Interviewer: The target is a thioredoxin family protein from Ignavibacteria, with this sequence: MYFNISSHQDYSKFISENKFAVVYFSSDDCNVCKVFRPKLAEFLEKNYPSFKLAYLNTEVLKEIAAQLNVFTIPTILFFIDGKEQIRKARFVNFLELHEELERIFNLV

The binder is a nanobody, numbered sequentially along its chain, and it starts as: QVQLVESGGGLVRTGGSLRLSCAASGSEIFIPNTKWYRQAPGLQREWIATIFLRGAIGYASSVEGRFTGSRENEETVYLYLNNLEPEDTAVYYCEVGLNLGLYSYWGQGTQVTVSS

The two are predicted to dock like this:
């Protein structure tokens, strides 16, 4: 399940209420973003269902995107306890993303 | 080779509690991120909790506040089911993904039945 972020209040609430949070920065006219969105959702559902996924339209919430230094789409930010841990932009390699997430959660 | 065995299910009344366990066996067993799922008759399998290797835990909203996970060691995790309702009646499974999720290992499940 994912949540649509439509305001600063939505953003702040989503990050503060979800220990494992993912925000997907996109826009309605980004065809690459539309193709990638279901792939990201499937990856998280299979491997990291504890992450809550939210969608943010950068053309609607330009100020939030700017504050977070999101200058390209698609961009994915991963948060744990409200702190950004992983940032992926443009093309995302799911094998590399999986390895990064595993390192955060399973470091020896 | 990994084998997972769930245990601790049973029949309880509404409001009751159970402790489920998921134990790994095999020669060199190490169960990292361990997920709990349940499947009620006629429904899709539902993710309910993930117990991470370092002790962080994520819960589905349907069970948050009532279910509590814990890790005993690298081979065993628990799921404490509190304030059980008839809607919690299901077979409960644990699952471990290895090799970056390429392989999924599941136990046979343990039945939880909550009577009204």
């Amino acid at each position: 399940m994912y949540f649509n972020i439509s305001s600063h209040q939505d953003y702040s609430k989503f990050i503060s209420e979800n220990k494992f949070a993912v925000v997907y920065f996109s826009s309605d006219d980004c065809n690459v973003c539309k193709v990638f969105r279901p792939k990201l959702a499937e990856f998280l559902e299979k491997n990291y269902p504890s992450f809550k996924l939210a969608y943010l339209n950068t053309e609607v919430l330009k100020e939030i995107a700017a504050q977070l230094n999101v200058f390209t789409i698609p961009t994915i930010l991963f948060f744990i306890d409200g702190k950004e841990q992983i940032r992926k932009a443009r093309f995302v390699n799911f094998l590399e993303l999986h390895e990064e997430l595993e390192r955060i959660f399973n470091l020896v | 080779q990994v084998q997972l065995v769930e245990s601790g299910g049973g029949l309880v009344r509404t409001g009751g509690s159970l402790r489920l366990s998921c134990a790994a066996s095999g020669s060199e067993i190490f169960i990292p991120n361990t997920k709990w799922y349940r499947q009620a008759p006629g429904l899709q399998r539902e993710w309910i909790a993930t117990i991470f290797l370092r002790g962080a835990i994520g819960y589905a909203s349907s069970v948050e506040g009532r279910f509590t996970g814990s890790r005993e060691n690298e081979e065993t995790v628990y799921l404490y089911l509190n304030n059980l309702e008839p809607e919690d009646t299901a077979v409960y499974y644990c699952e471990v993904g290895l090799n970056l999720g390429l392989y999924s290992y599941w136990g046979q499940g343990t039945q939880v039945t909550v009577s009204s």

Which site does it address?

Designer: On the target, it covers a helical stretch from L95 to L107, the terminal V108, and a neighbouring surface that includes K19, F20 and K46 to S50. All structures and outcomes here are computed predictions, not experimental measurements.

Interviewer: In the binder's CDR3, G101 only grazes target N47 and H98. Could G101->S weaken the interaction?

Designer: Yes, it likely does, so the starting design remains our reference, the best so far. The mutant has no reliable pose. The loop may need glycine's small size or backbone freedom.

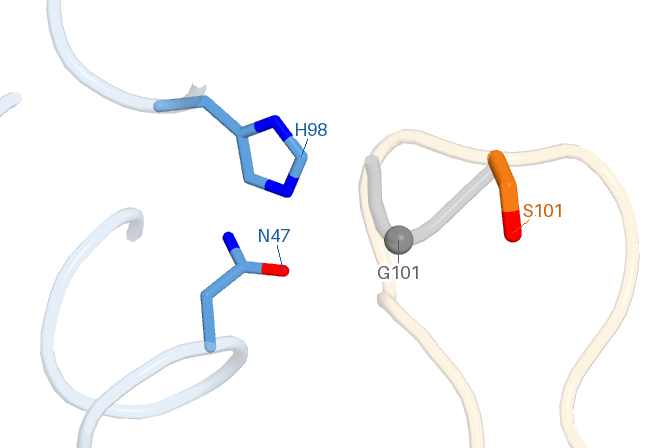
G101->S beside target N47 and H98, with the old side chain gray, the new one orange and target residues blue. Throughout, dashed lines are the polar contacts of just the one model drawn; the discussion ignores those that don't recur across predictions.

Interviewer: F52 in CDR2 rests against target F20, S50 and F105. Does F52->L compromise binding relative to the reference?

Designer: Yes, predicted binding suffers, and the mutant cannot be placed with confidence. Leucine is still hydrophobic, but it probably cannot replace a broad ring against the target's phenylalanines.

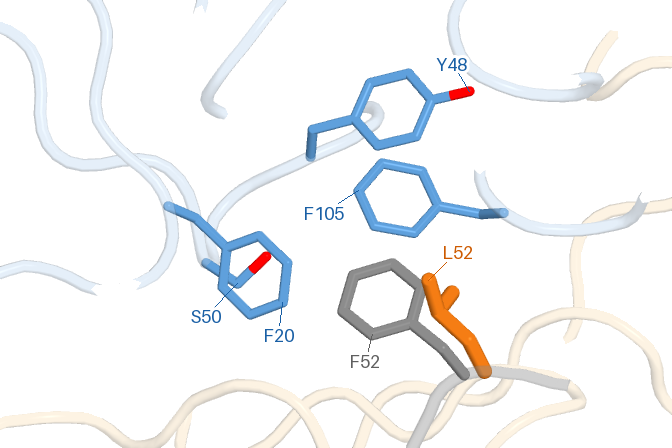
F52->L overlaid on the reference pose, with target F20, Y48, S50 and F105.

Interviewer: L100 in CDR3 lies against target L95, H98, E99 and E102, and its backbone hydrogen-bonds to H98. Does L100->F impair binding?

Designer: Yes, modelled binding is impaired. No dependable pose emerges, though I suspect a rigid ring fits this helix surface less well than leucine.

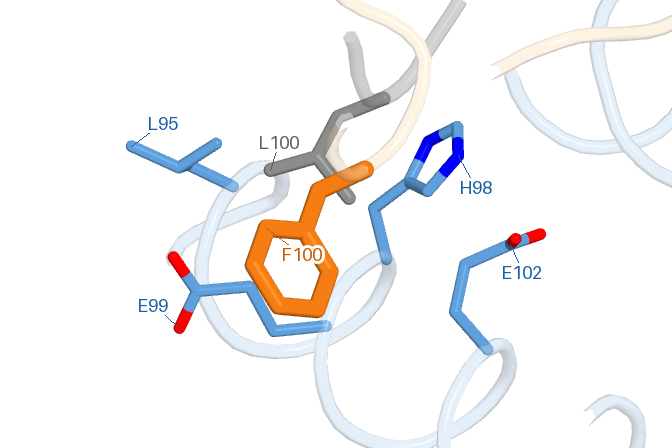
L100->F with target L95, H98, E99 and E102.

Interviewer: N33 in CDR1 just brushes target E102, F105 and N106. N33->R: keep or toss?

Designer: Keep; predicted binding improves, and this mutant becomes the reference. R33 forms a salt bridge with target E102 and lies against F105, so its length and positive charge probably both help. Elsewhere, binder Y59 gains a backbone hydrogen bond to target K52, while binder L100 loses contact with target L95.

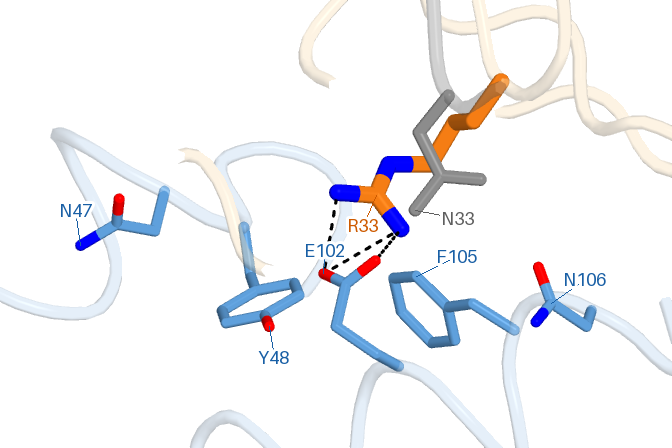
N33->R with target N47, Y48, E102, F105 and N106.

Interviewer: G55 in CDR2 shares a backbone-to-backbone hydrogen bond with target V108. Explain briefly how G55->I changes binding.

Designer: It sharply erodes predicted binding, leaving no trustworthy pose. A bulky, branched residue may prevent the turn that presents this backbone to the target.

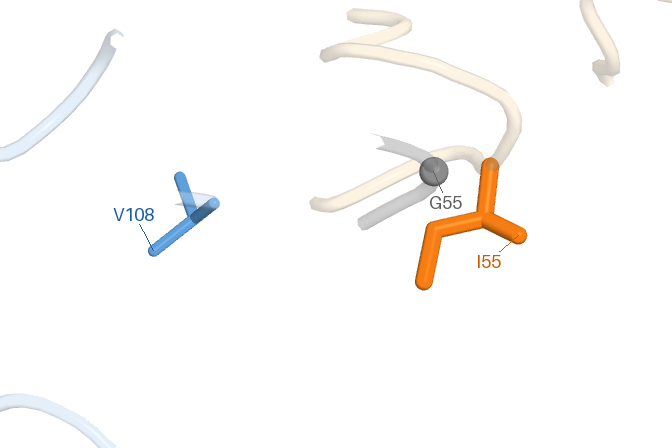
G55->I overlaid on the reference pose, beside target V108.

Interviewer: P32 in CDR1 makes no lasting contact with the target. Could P32->R weaken the interaction?

Designer: Yes, it is expected to weaken it greatly. The pose is uncertain, and contacts don't explain the loss. Proline may hold the loop in a shape that positions its neighbour, R33.

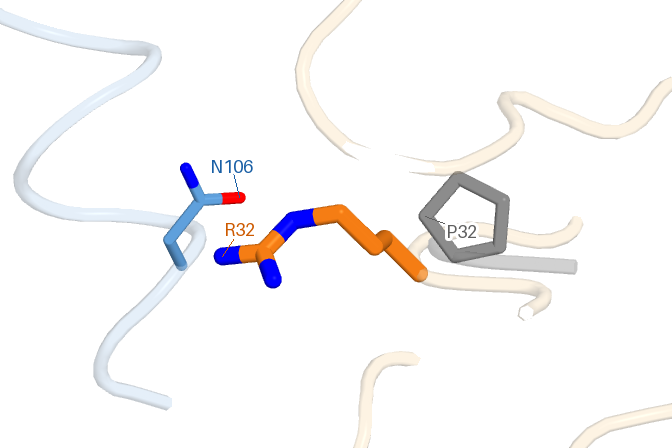
P32->R overlaid on the reference pose, near target N106.

Interviewer: A56 in CDR2 touches target V108, and their backbones hydrogen-bond. Does A56->I compromise binding?

Designer: Yes, severely in the prediction, with no settled pose. Isoleucine may be too bulky to let the backbones pair.

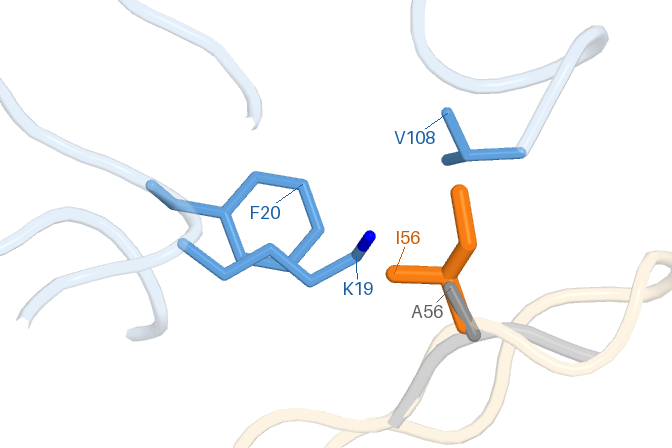
A56->I overlaid on the reference pose, with target K19, F20 and V108.

Interviewer: Binder F52 now contacts target F20, S50, F105 and V108, while its neighbour L53 skims target N106. Do F52->W and L53->Q together impair binding?

Designer: Yes, computed binding is badly impaired, and the placement is unclear. Tryptophan could overfill the space phenylalanine occupies, but I can't separate the two substitutions.

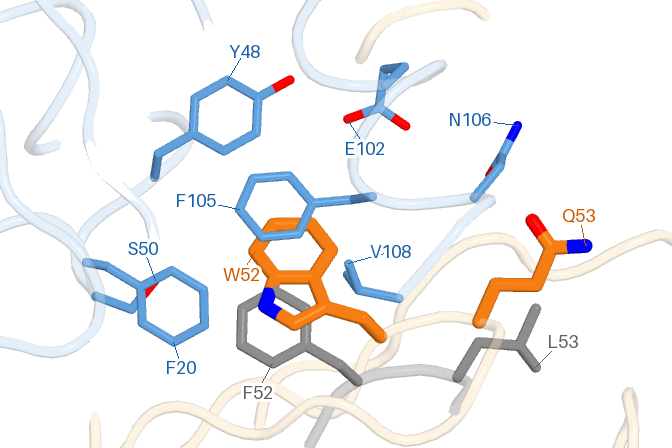
F52->W and L53->Q with target residues including F20, F105, N106 and V108.

Interviewer: Binder A56 pairs with target V108, and the backbone of binder Y59 bonds to target K52. A56->L with Y59->P: keep or toss?

Designer: Toss; predicted binding worsens, and no reliable pose appears. Leucine may crowd the target's chain end, while proline removes a backbone NH and may distort the binder's strand. Either could be responsible.

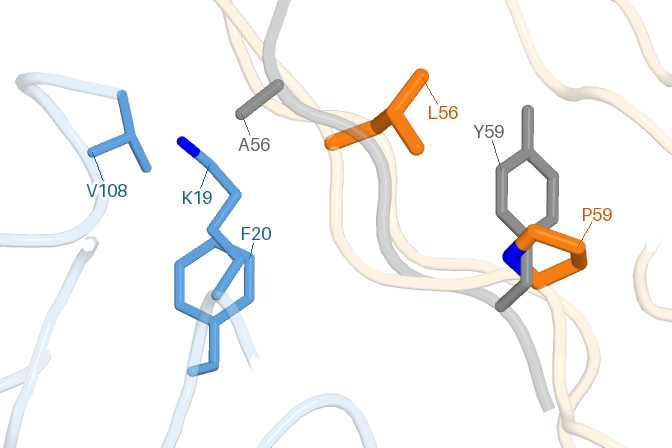
A56->L and Y59->P overlaid on the reference pose, with target K19, F20 and V108.

Interviewer: Binder L53 makes only glancing contact with target N106. How does L53->Y change binding?

Designer: It erodes modelled binding heavily. There is no firm pose to inspect, and losing so faint a contact hardly explains it. Perhaps the loop cannot accommodate a large ring here.

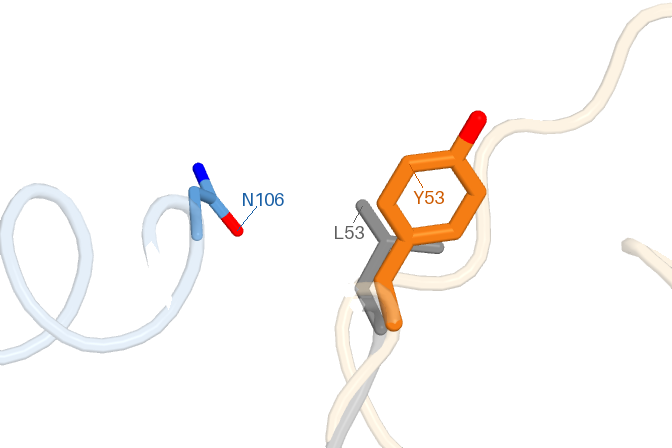
L53->Y overlaid on the reference pose, beside target N106.

Interviewer: Binder R33 has its salt bridge to target E102 and leans on F105. Could R33->I weaken the interaction?

Designer: Yes, it likely weakens it, and the pose becomes uncertain. Isoleucine, like the original asparagine, lacks arginine's reach and charge, which supports a role for the salt bridge.

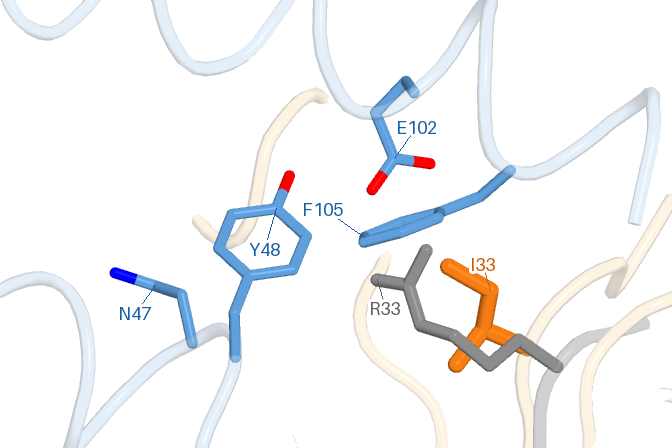
R33->I with target N47, Y48, E102 and F105.

Interviewer: Return to binder L53 and its light touch on target N106. Does L53->R compromise binding relative to the reference?

Designer: No, it's a predicted improvement, and it joins R33 in the new reference. R53 only grazes target V108, so contacts don't explain the gain. A flexible, charged side chain may suit this edge of the interface better than leucine or tyrosine.

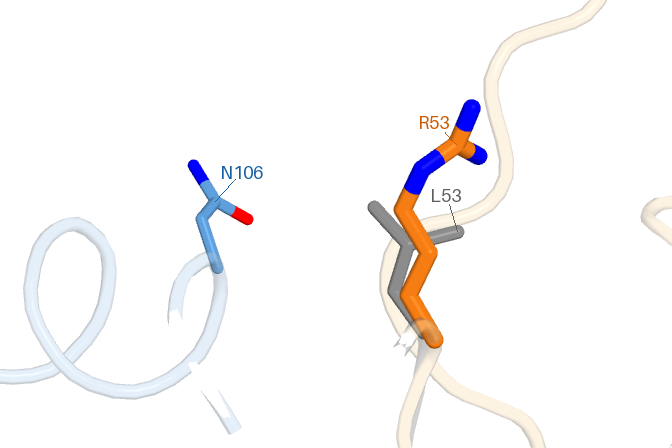
L53->R beside target N106.

Interviewer: Binder G55 bonds to the backbone of target V108, and binder L100 sits against target H98, E99 and E102. Do G55->D and L100->F impair binding?

Designer: Yes, predicted binding is greatly impaired, without a dependable pose. L100->F is already unfavourable alone in the starting design. Aspartate may add to that by disturbing a turn that needs glycine.

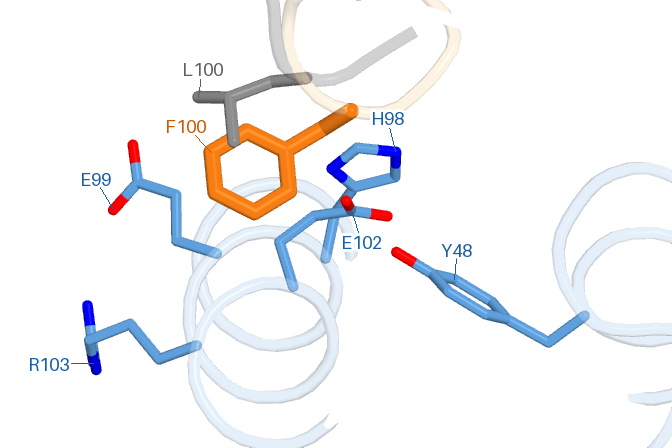
L100->F overlaid on the reference pose, with target Y48, H98, E99, E102 and R103.

Interviewer: Binder F52 nestles among target F20, S50, F105 and V108. Binder R54 contacts target L107 and V108, pairing backbones with the latter. F52->M with R54->L: keep or toss?

Designer: Toss; computed binding is far worse, and the mutant has no clear placement. Losing the ring could hurt, as F52->L suggests, but so could losing arginine's charge near the target's chain end.

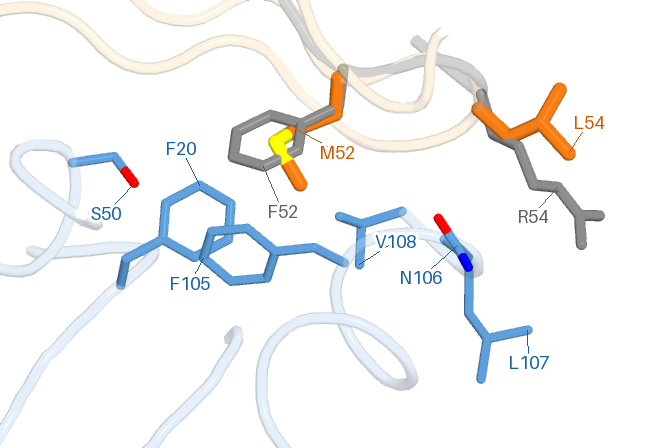
F52->M and R54->L overlaid on the reference pose, with target residues including F20, F105, L107 and V108.

Interviewer: In CDR2, A56 touches and pairs backbones with target V108, while G58 scarcely reaches target S50. Explain how A56->T with G58->A changes binding.

Designer: It boosts predicted binding greatly, and both enter the reference. T56 keeps the backbone pairing, adds a hydrogen bond to the backbone of target V108, and fits against K19, F20 and V108. Binder A58 meets target F20, while binder Y59 loses its bond to target K52. Small additions seem to fill gaps, with threonine also supplying a hydroxyl, but neither substitution can take sole credit.

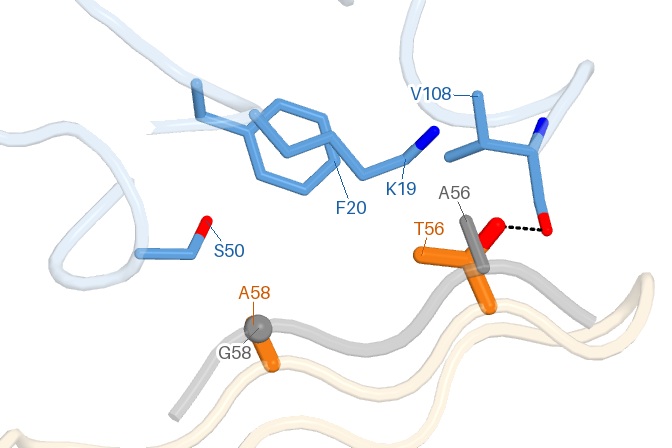
A56->T and G58->A with target K19, F20, S50 and V108.

Interviewer: Binder L100 still covers target H98, E99 and E102. Could L100->A weaken the interaction?

Designer: Yes, it is expected to. A100 retains the backbone hydrogen bond to target H98, but its packing is reduced to E102. With alanine apparently too short and phenylalanine perhaps too bulky, leucine looks well sized.

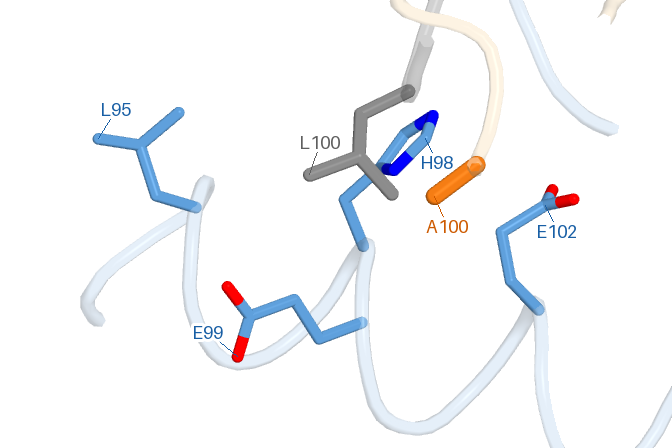
L100->A with target L95, H98, E99 and E102.

Interviewer: Beside that same leucine, binder G101 lightly touches target N47 and H98. Do L100->D and G101->S compromise binding?

Designer: Yes, by a large predicted margin. D100 hardly reaches target H98 and S101 makes no stable contact, although binder L102 now rests on H98. Aspartate may be repelled by target E99 and E102, and the serine is unfavourable alone in the starting design, so both may contribute.

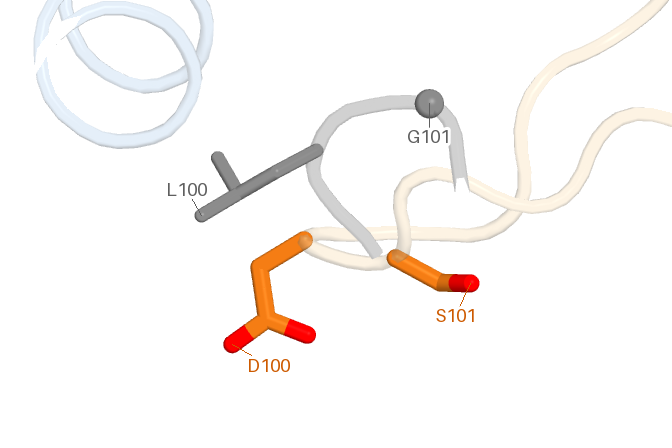
L100->D and G101->S, with the reference binder overlaid on the mutant's pose.

Interviewer: Binder T56 contacts target K19 and F20 and hydrogen-bonds to V108, while binder G101 skims target N47 and H98. Do T56->I and G101->N impair binding?

Designer: Yes, modelled binding is impaired. I56 still touches target K19 and V108 but loses F20 and the hydrogen bonds. N101 bonds to target N47 and lies against H98, and binder A58 picks up target S50. These gains apparently don't offset losing threonine's bonds, glycine's flexibility, or both.

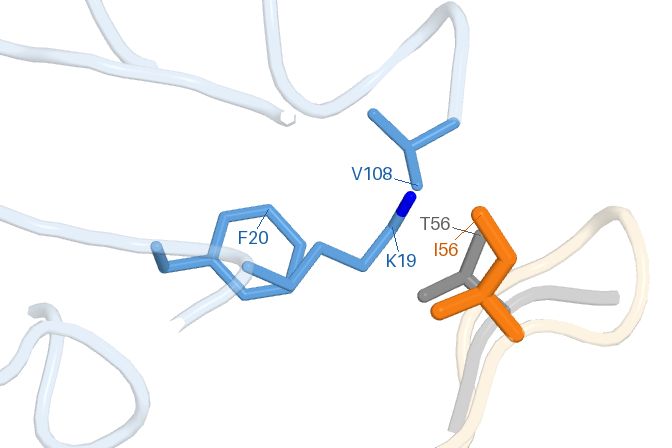
T56->I with target K19, F20 and V108.

Interviewer: Binder A58 sits against target F20. A58->I: keep or toss?

Designer: Toss; predicted binding worsens greatly. I58 reaches target F20, S50 and F105, but the pose shifts. Binder R33, K35 and R54 gain contacts with target N47, K46 and N106, respectively. Meanwhile R33 comes off target F105, and binder F52 leaves target F20 and V108. The larger side chain probably displaces F52 from its seat.

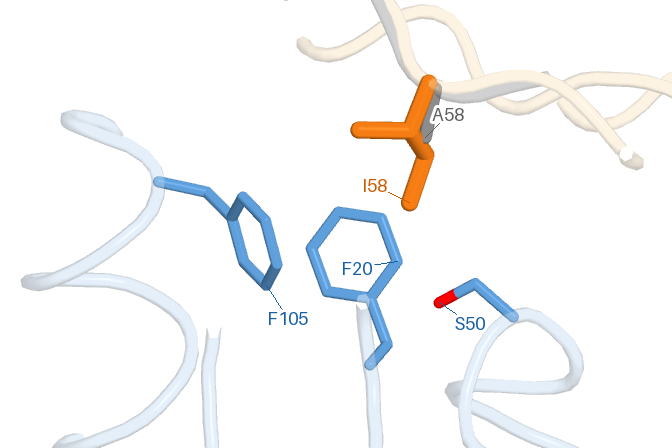
A58->I with target F20, S50 and F105, the reference binder overlaid on the mutant's pose.

Interviewer: Which design comes out best overall?

Designer: The one carrying N33->R, L53->R, A56->T and G58->A. It has a confidently modelled interface and is predicted to bind far better than the start. Its sequence is: QVQLVESGGGLVRTGGSLRLSCAASGSEIFIPRTKWYRQAPGLQREWIATIFRRGTIAYASSVEGRFTGSRENEETVYLYLNNLEPEDTAVYYCEVGLNLGLYSYWGQGTQVTVSS

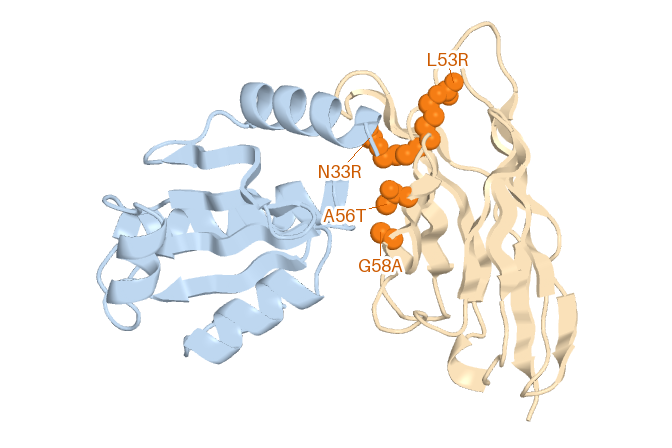
The final complex, with the target pale blue, the binder pale orange and side chains that differ from the start as orange spheres.

Interviewer: What does this target want from a binder?

Designer: The predictions favour a close fit around target F20, F105 and V108, supplied by phenylalanine at binder position 52, a small hydrogen-bonding threonine at 56 and alanine at 58. Along the helix, they favour a long, positive side chain at 33 to pair with target E102, and leucine at 100 against target H98, E99 and E102. Arginine is also preferred at 53, for unclear reasons.

In support, binder R54 covers target L107 and V108, while binder K35 and framework W47 meet the region around target P49, though none is tested alone.

The predictions argue for retaining binder P32, G55 and G101, probably for loop shape. They argue against a smaller aliphatic residue at 52, tyrosine at 53, shrinking or enlarging 100, and bulky hydrophobic residues at 56 or 58, where extra size can cost contacts that already fit.